User: The target is a lysine-specific metallo-endopeptidase domain-containing protein from Motiliproteus sp. MSK22-1, possibly just one domain of it: MIRHPLGSVQVFPDRQGGHINNEHMRHESPPPSYEEAVSGSNTEQAPPPYYRTEAHGSYKLHKETEDLVKAHDKLASDDAIRTDFSSVFDKNVTISGAYNYNPKAVIEEAYTQSATCRRLTNHAFSREDNPKISITSEGVFSPSANLAEKTVRLPGDKSWVKNHAYLSTQGMRDMSLERGVIHEVVHALTGLGDPDPDYADDCPGPVSHYTNLILKEMGRNEPFRVSYAIPDR

The starting design is an 87-residue minibinder: YFSEYSALSILYKRLPKEQFKKLKKRLRKFRKKYGFGDTKLGQEFFEWIVEQVDNGEFDDVFEDGNLDDFLDLVREKFGDEVVEVLR

Computed backbone of the complex, before any changes:
């Protein structure tokens, strides 16, 4: 299933009196590692293939999502850090429009801190079919990705996150800038869509799954997104 | 559906509980008629909702809980056929 996000033409100007500058990628203070705090926890069952941090939780994968992720993981296996990543990024990604945050810096931090992000990015940037990615804020009111065009649409004003929420293992949570940006970029890096409507309310799709893993590997304490449901209050 | 979930998450945060419940039910009919938000019309519709919330055009809908006013705005932008799906 292919997403076709709407082309909204409105763009928020982002230059910027009083705006927070280059620390936007950290939306939390540097927390103590939750794994360190609970490292004494003991499981009597075979360890599952997930991290044991209480902040993240766990979720079900639909068989279709599991198959898509496994297939993509076989293709995207190189997690080596490229020391020239900034220039490789600029060769493969065009960022246009005005922003009061730095989408490239968000992606660079994810690349540096997440083996999953490195695998997806290294694979996408090595493909022979030259999948140049365009990130634009021009005329954009909500984040989206167009898989056929390799276009990521991000509002230029980061305040969009204040109006968004997601269903997590701990109930409804406010969207973070990092989660929103990484989610749309993973669409473009992988060519994977969102979940089939038949199970989107019960399970995440492959892109939300990868985004959960990336944020966890970055040491963020955001609980996992479990589905696309927005329950009644 | 990404646009649908963006619109729903905004409405979840901005509408009183009972108004959100009613509107969500009507938007489910839209999804069934016009597809999960991966159609051009679906994405245009949900993107429009995000824009109207951002511009304050839904402030009276939020205050009064008057879904007929919401449907009047829908009719103006998308026509009678879409409104009839949302009834």
């Amino acid at each position: 299933m292919i997403r076709h996000p709407l082309g909204s033409v409105q763009v928020f100007p982002d230059r910027q009196g009083g705006h927070i500058n280059n620390e936007h990628m950290r939306h939390e203070s540097p927390p103590p590692s939750y794994e360190e705090a609970v490292s004494g926890s003991n499981t009597e069952q075979a360890p599952p293939p997930y991290y044991r941090t209480e902040a993240h939780g766990s979720y079900k994968l639909h068989k279709e999502t599991e198959d898509l992720v496994k297939a993509h993981d076989k293709l995207a296996s190189d997690d080596a850090i490229r020391t020239d990543f900034s220039s490789v990024f600029d060769k493969n990604v065009t960022i246009s429009g005005a922003y009061n945050y730095n989408p490239k810096a968000v992606i660079e931090e994810a690349y540096t801190q997440s083996a999953t992000c490195r695998r997806l990015t290294n694979h996408a940037f090595s493909r022979e079919d030259n999948p140049k990615i365009s990130i634009t804020s021009e005329g954009v009111f909500s984040p989206s990705a167009n898989l056929a065009e390799k276009t990521v649409r991000l509002p230029g004003d980061k305040s969009w996150v204040k109006n968004h929420a997601y269903l997590s293992t701990q109930g409804m949570r406010d969207m973070s800038l990092e989660r929103g940006v990484i989610h749309e970029v993973v669409h473009a890096l992988t060519g994977l869509g969102d979940p089939d409507p038949d199970y989107a309310d019960d399970c995440p799709g492959p892109v939300s799954h990868y985004t959960n893993l990336i944020l966890k590997e970055m040491g963020r304490n955001e609980p996992f997104r479990v589905s696309y449901a927005i329950p009644d209050r | 559906y990404f646009s649908e979930y963006s619109a729903l998450s905004i409405l979840y945060k901005r509408l009183p509980k009972e108004q959100f419940k009613k509107l969500k039910k009507r938007l489910r009919k839209f999804r069934k008629k016009y597809g999960f938000g991966d159609t051009k019309l679906g994405q245009e519709f949900f993107e429009w909702i995000v824009e109207q919330v951002d511009n304050g055009e839904f402030d009276d809908v939020f205050e009064d809980g008057n879904l007929d006013d919401f449907l009047d705005l829908v009719r103006e932008k998308f026509g009678d056929e879409v409104v009839e799906v949302l009834r």

Where do they meet?

Advisor: The binder's first helix lies along the target's N163, H164 and I230, its second meets D232 and R233, and its third touches F141. Every structure and binding outcome here is computed, and nothing is measured. Edits are always in the binder, and the contact partners, all numbered above 140, are the target's.

User: Y5 hydrogen-bonds to D201 and rests on Y228, S9 touches H164, and K40 has no lasting contact. Would Y to M at position 5, S to F at position 9 and K to V at position 40 help or hurt?

Advisor: Hurt, by prediction. The mutant cannot be placed reliably on the target, so its contacts and the responsible edit are uncertain. The starting design remains the current lead.

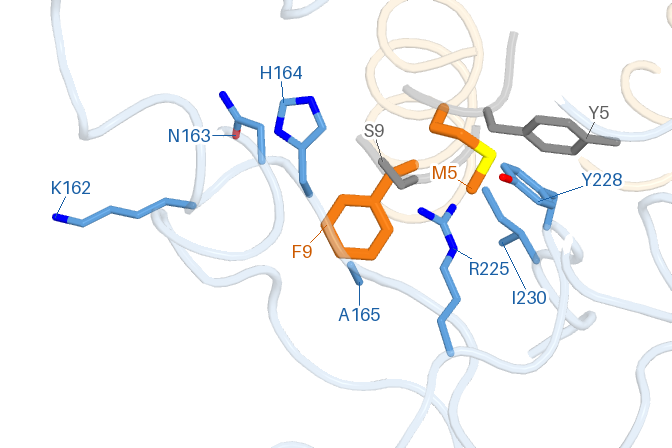
Y to M at position 5 and S to F at position 9 near target H164 and Y228, with old side chains gray, new ones orange and target residues blue. Dashes in these pictures mark polar contacts in a single prediction; the description keeps to bonds found in a majority of the models.

User: Y1 and F2 only graze D194, and D54 grazes F141. Do Y to N at position 1, F to N at position 2 and D to Q at position 54 improve complementarity?

Advisor: Yes, predicted binding improves greatly, making this the current lead. The binder repositions, and N1 hydrogen-bonds to H183 and D194 through its backbone, and also to E184 and R225. N2 finds no stable partner, while Q54 lies against F141 and W160. Y5 moves to A165, R225 and I230. A small polar residue probably suits the charged cluster around position 1, though the edits share the credit.

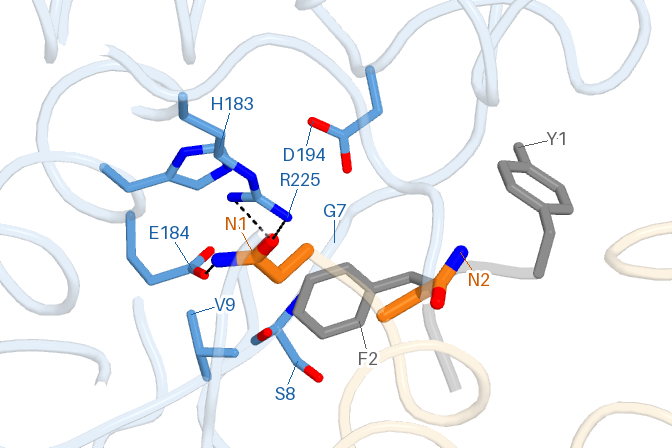
Y to N at position 1 and F to N at position 2 near target H183, E184, D194 and R225, with the old binder overlaid on the new pose.

User: F36, in a loop, now has no steady partner. Any binding benefit from F to M at position 36?

Advisor: Yes, a predicted benefit, and this becomes the current lead. M36 nestles against P197 and A200, perhaps because a flexible nonpolar chain reaches where a rigid ring cannot. Salt bridges also form from R31 to D201 and from E47 to R153.

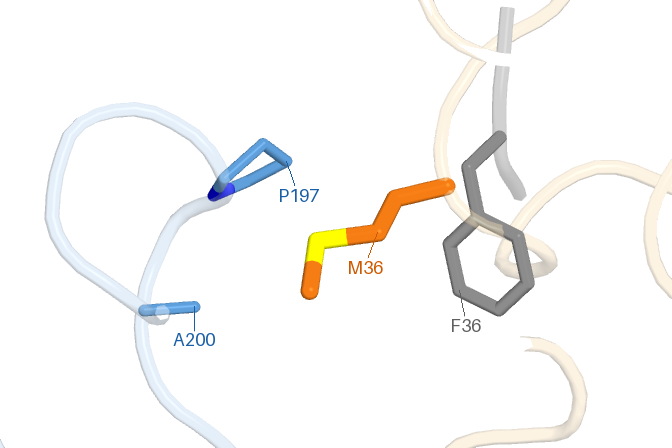
F to M at position 36, with target P197 and A200.

User: N1 has its hydrogen-bond network. Y5 contacts H164, A165, R225 and I230, and bonds to the A165 backbone. Would N to Y at position 1 with Y to N at position 5 help or hurt?

Advisor: They are expected to hurt. Y1 lies against P143, H164 and M175 but loses the R225 bond, while N5 bonds to R225 and the Y228 backbone. The exchange probably sacrifices both a polar fit and a ring's broad packing.

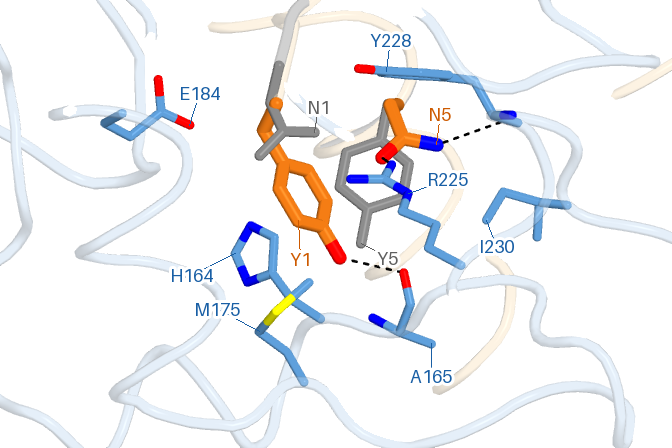
N to Y at position 1 and Y to N at position 5, with target H164, E184, R225 and Y228.

User: I10 touches N163, and their backbones hydrogen-bond. Does I to L at position 10, with Y to I at position 5, improve the fit?

Advisor: No, predicted binding worsens sharply. L10 still touches N163 but lacks the backbone bond, and I5 reaches only Y228. A short branched chain seems a poor substitute for the ring, though either edit may contribute.

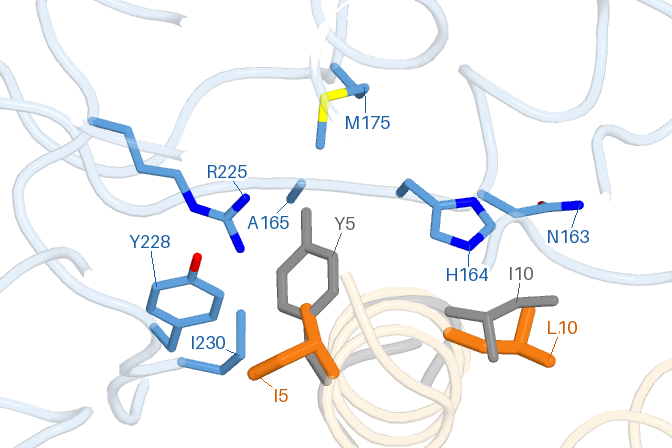
Y to I at position 5 and I to L at position 10, with target N163, Y228 and I230.

User: L15 bonds to R233 only through its backbone. Any benefit from L to G at position 15?

Advisor: None. It's a predicted liability. G15 keeps that bond, so local contacts don't explain the result. Glycine may loosen the loop between the helices, and Y5 does slip off H164 and A165.

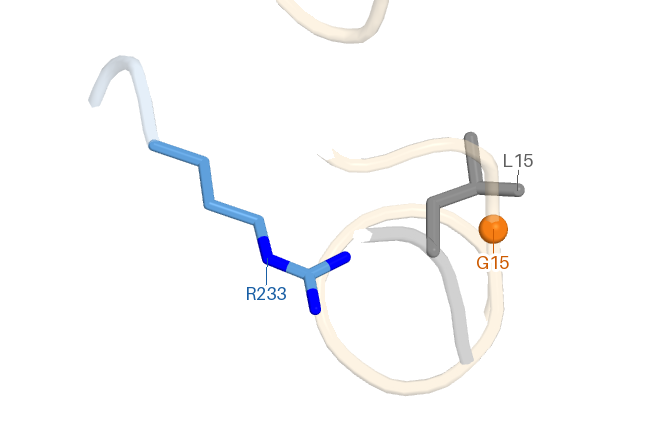
L to G at position 15, with target R233.

User: Y5 and I10 sit as before, and E51 rests on F141. Would Y to L at position 5, I to K at position 10 and E to A at position 51 help or hurt?

Advisor: Hurt badly, in the prediction. No dependable pose emerges, so losing the Y5 ring is only one possible cause.

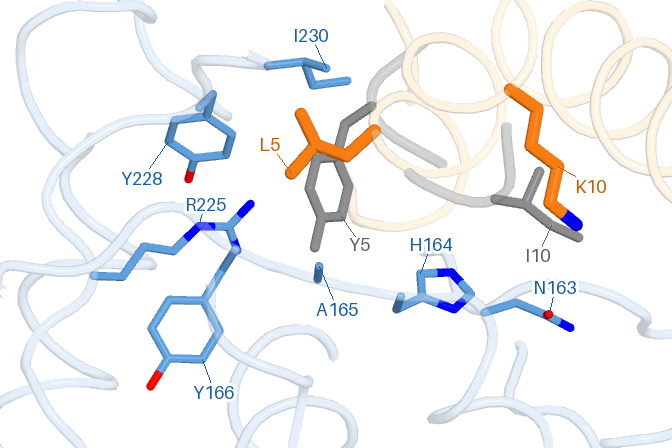
Y to L at position 5 and I to K at position 10, with target N163, A165 and I230.

User: R31 pairs with D201. Does R to L at position 31, with Y to F at position 5 and E to R at position 51, improve complementarity?

Advisor: No, modelled binding worsens. F5 contacts M175, R225 and I230 but has no hydroxyl for the A165 backbone. L31 gives up the salt bridge, and R51 still rests on F141. Either lost polar contact could matter.

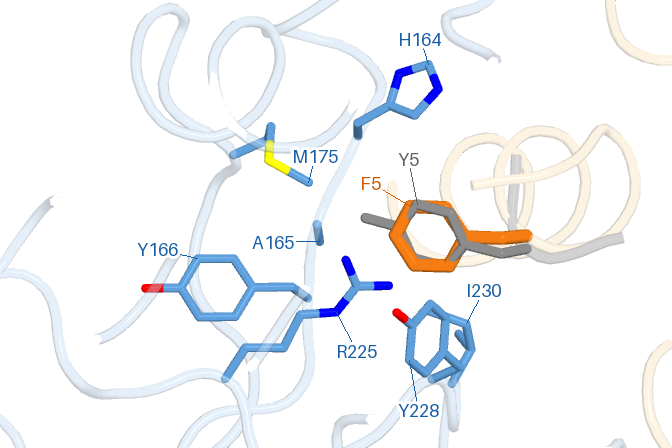
Y to F at position 5, with target A165, M175, R225 and I230.

User: N1 bonds to H183, E184, H187, D194 and R225. Any benefit from N to D at position 1?

Advisor: None, it is predicted to weaken binding. D1 forms a salt bridge with R225 but brings negative charge close to E184 and D194. Repulsion probably outweighs the new pairing.

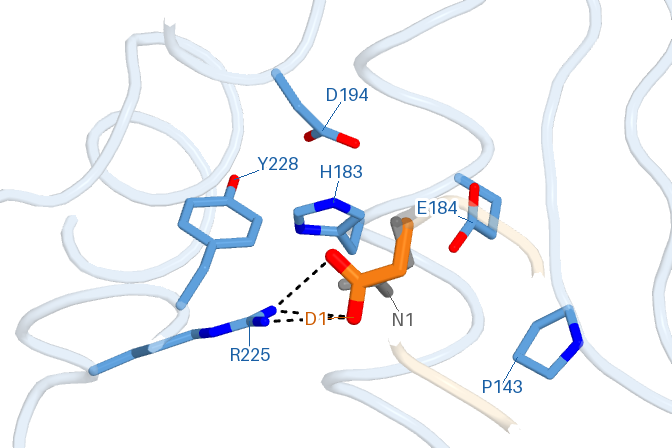
N to D at position 1, with target E184, D194 and R225.

User: S9 touches H164 and bonds to the A165 backbone, F20 lies on I230 and D232, and R28 pairs with D201. Would S to D at position 9, F to E at position 20 and R to N at position 28 help or hurt?

Advisor: They are predicted to hurt severely, and the pose is too uncertain to read. All three make the binder more negative, which plausibly clashes with D201 and D232.

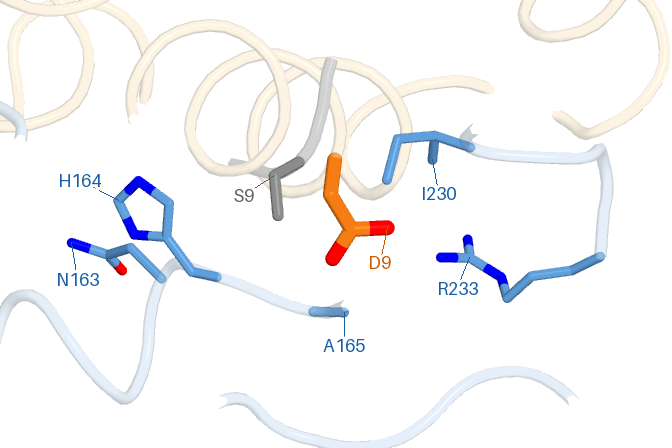
S to D at position 9 near target H164 and A165, with the mutant overlaid on the earlier pose.

User: With S9 sitting that way, does S to A at position 9 alone improve the fit?

Advisor: No, computed binding worsens. A9 still touches H164, but the A165 bond disappears and Y5 loses its hold on both. The serine hydroxyl appears useful here.

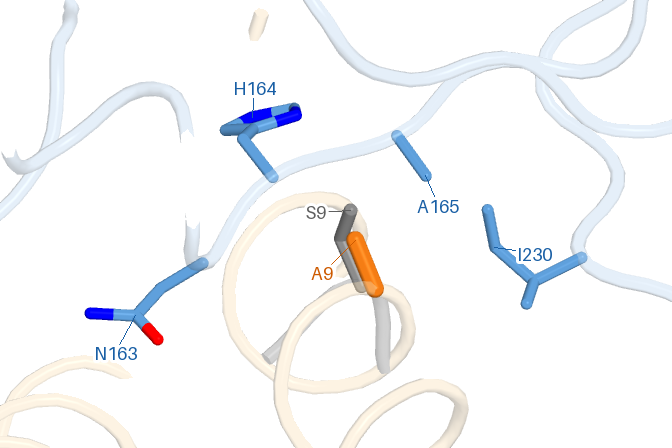
S to A at position 9, with target H164 and A165.

User: S6 hydrogen-bonds to H164, and E51 rests on F141. Any benefit from S to Y at position 6 with E to F at position 51?

Advisor: Yes, a predicted benefit, giving a new current lead. Y6 packs against P143, H164 and E184, and hydrogen-bonds to the latter two. F51 lies on F141, and S9 now bonds to H164. Both rings plausibly bury more surface, but their contributions can't be separated.

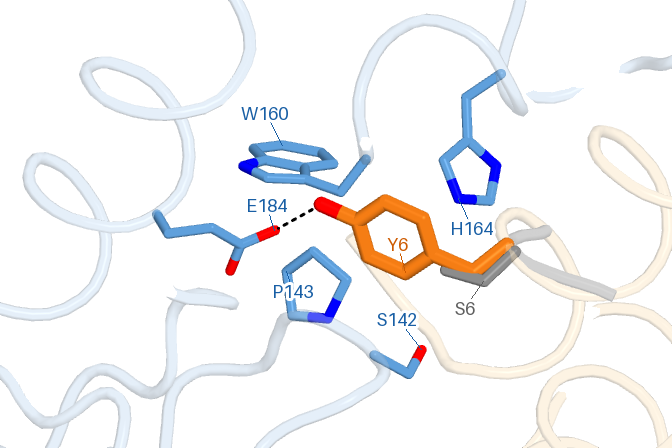
S to Y at position 6, with target P143, H164 and E184.

User: N1 retains its network, and Q54 bonds to the F141 backbone. Would N to Q at position 1 with Q to G at position 54 help or hurt?

Advisor: Hurt, and by a wide predicted margin. Q1 keeps bonds to E184 and R225 but loses those to H183, H187 and D194. G54 hardly reaches F141. Glutamine may be too long at position 1, and glycine may also destabilize the third helix.

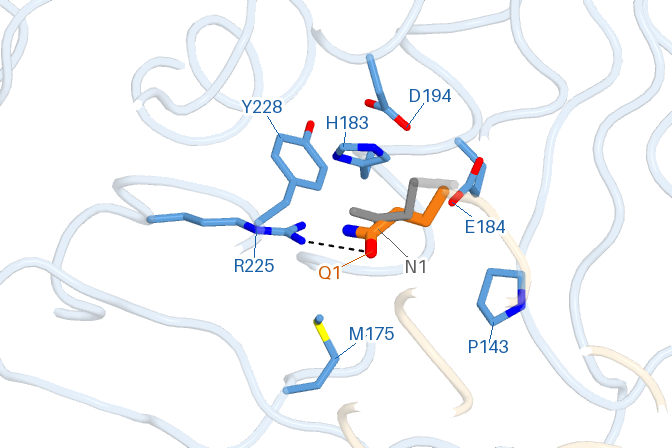
N to Q at position 1, with target H183, E184, D194 and R225.

User: K24 pairs with D232 and bonds to the I230 backbone. E47 touches F141 and pairs with R153. Do K to R at position 24 and E to N at position 47 improve complementarity?

Advisor: No, predicted binding falls steeply. R24 preserves both contacts, whereas N47 only brushes S142. That suggests the lost R153 salt bridge, without proving it.

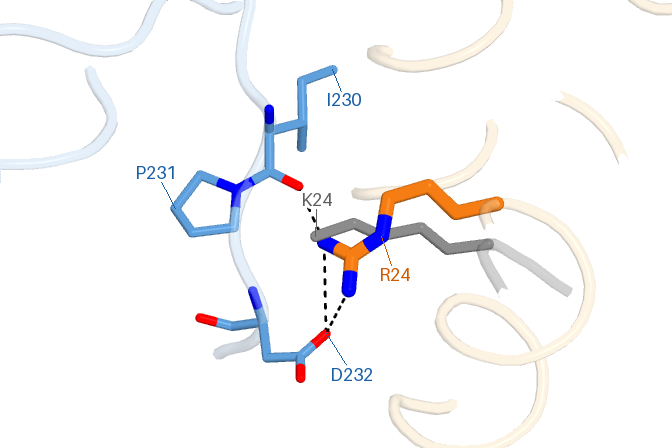
K to R at position 24, with target I230 and D232.

User: K17 lies along R233 and bonds to its backbone. Any benefit from K to M at position 17 with E to D at position 47?

Advisor: None. The pair is a predicted liability. M17 keeps the packing but loses the bond. D47 keeps the charge yet loses R153 and F141, so reach probably matters too.

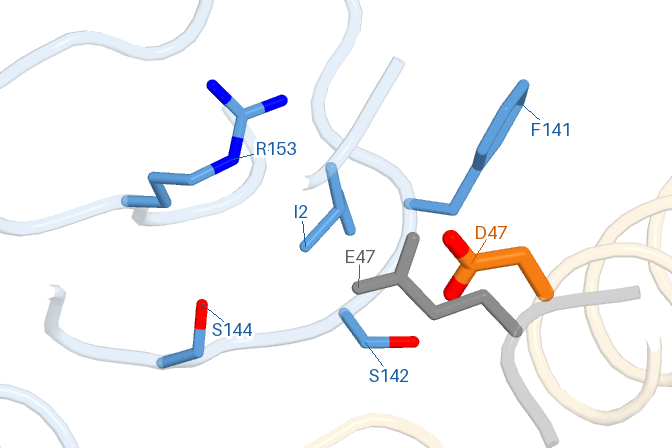
E to D at position 47, with target F141, S142 and R153.

User: I10 touches N163, and the L15 backbone bonds to R233. Would I to L at position 10 with L to Q at position 15 help or hurt?

Advisor: They are expected to hurt considerably. Both contacts survive, but the binder shifts and N1 loses its bonds to E184. Why the pose moves is unclear from the contacts.

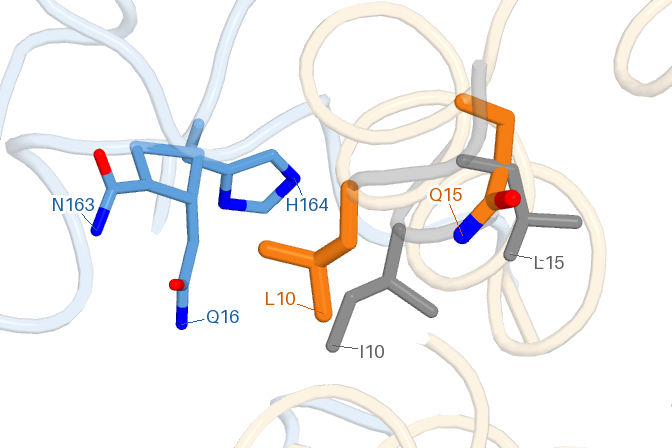
I to L at position 10 and L to Q at position 15, with target N163 and H164.

User: Which design comes out best?

Advisor: The current lead, which carries N1, N2, Y6, M36, F51 and Q54. It has a confidently modelled interface and far better predicted binding than the start.

Its sequence is: NNSEYYALSILYKRLPKEQFKKLKKRLRKFRKKYGMGDTKLGQEFFEWIVFQVQNGEFDDVFEDGNLDDFLDLVREKFGDEVVEVLR

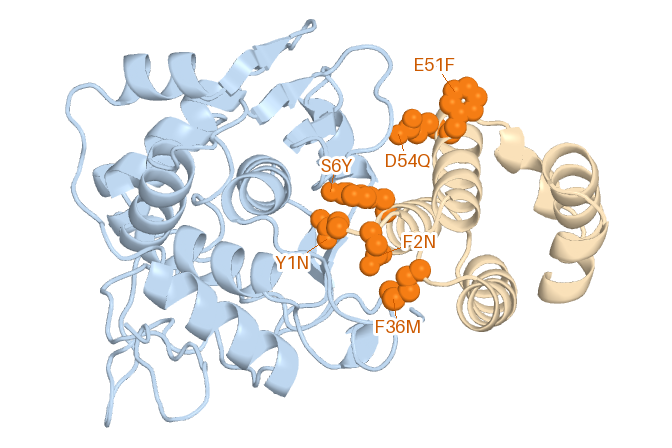
The final complex, with the target pale blue, the binder pale orange and side chains that differ from the start as orange spheres.

User: What does this target want from a binder?

Advisor: The predictions favor a small, neutral amide at position 1, facing H183, E184, D194 and R225. Along the first helix, they favor tyrosines at 5 and 6, which combine packing with hydrogen bonds, and serine at 9 beside H164. Flexible methionine at 36 suits P197 and A200, while F51 and Q54 cover F141.

The favored design also pairs K13 with D174, K24 with D232, R28 and R31 with D201, and E47 with R153, while Y12 and F20 pack against I230. Many of these preferences rest on combined edits or contacts alone.

The single edits argue against acid at 1, alanine at 9 and glycine at 15. More tentatively, the predictions disfavor replacing Y5 or I10, shortening E47, and making the second helix more negative.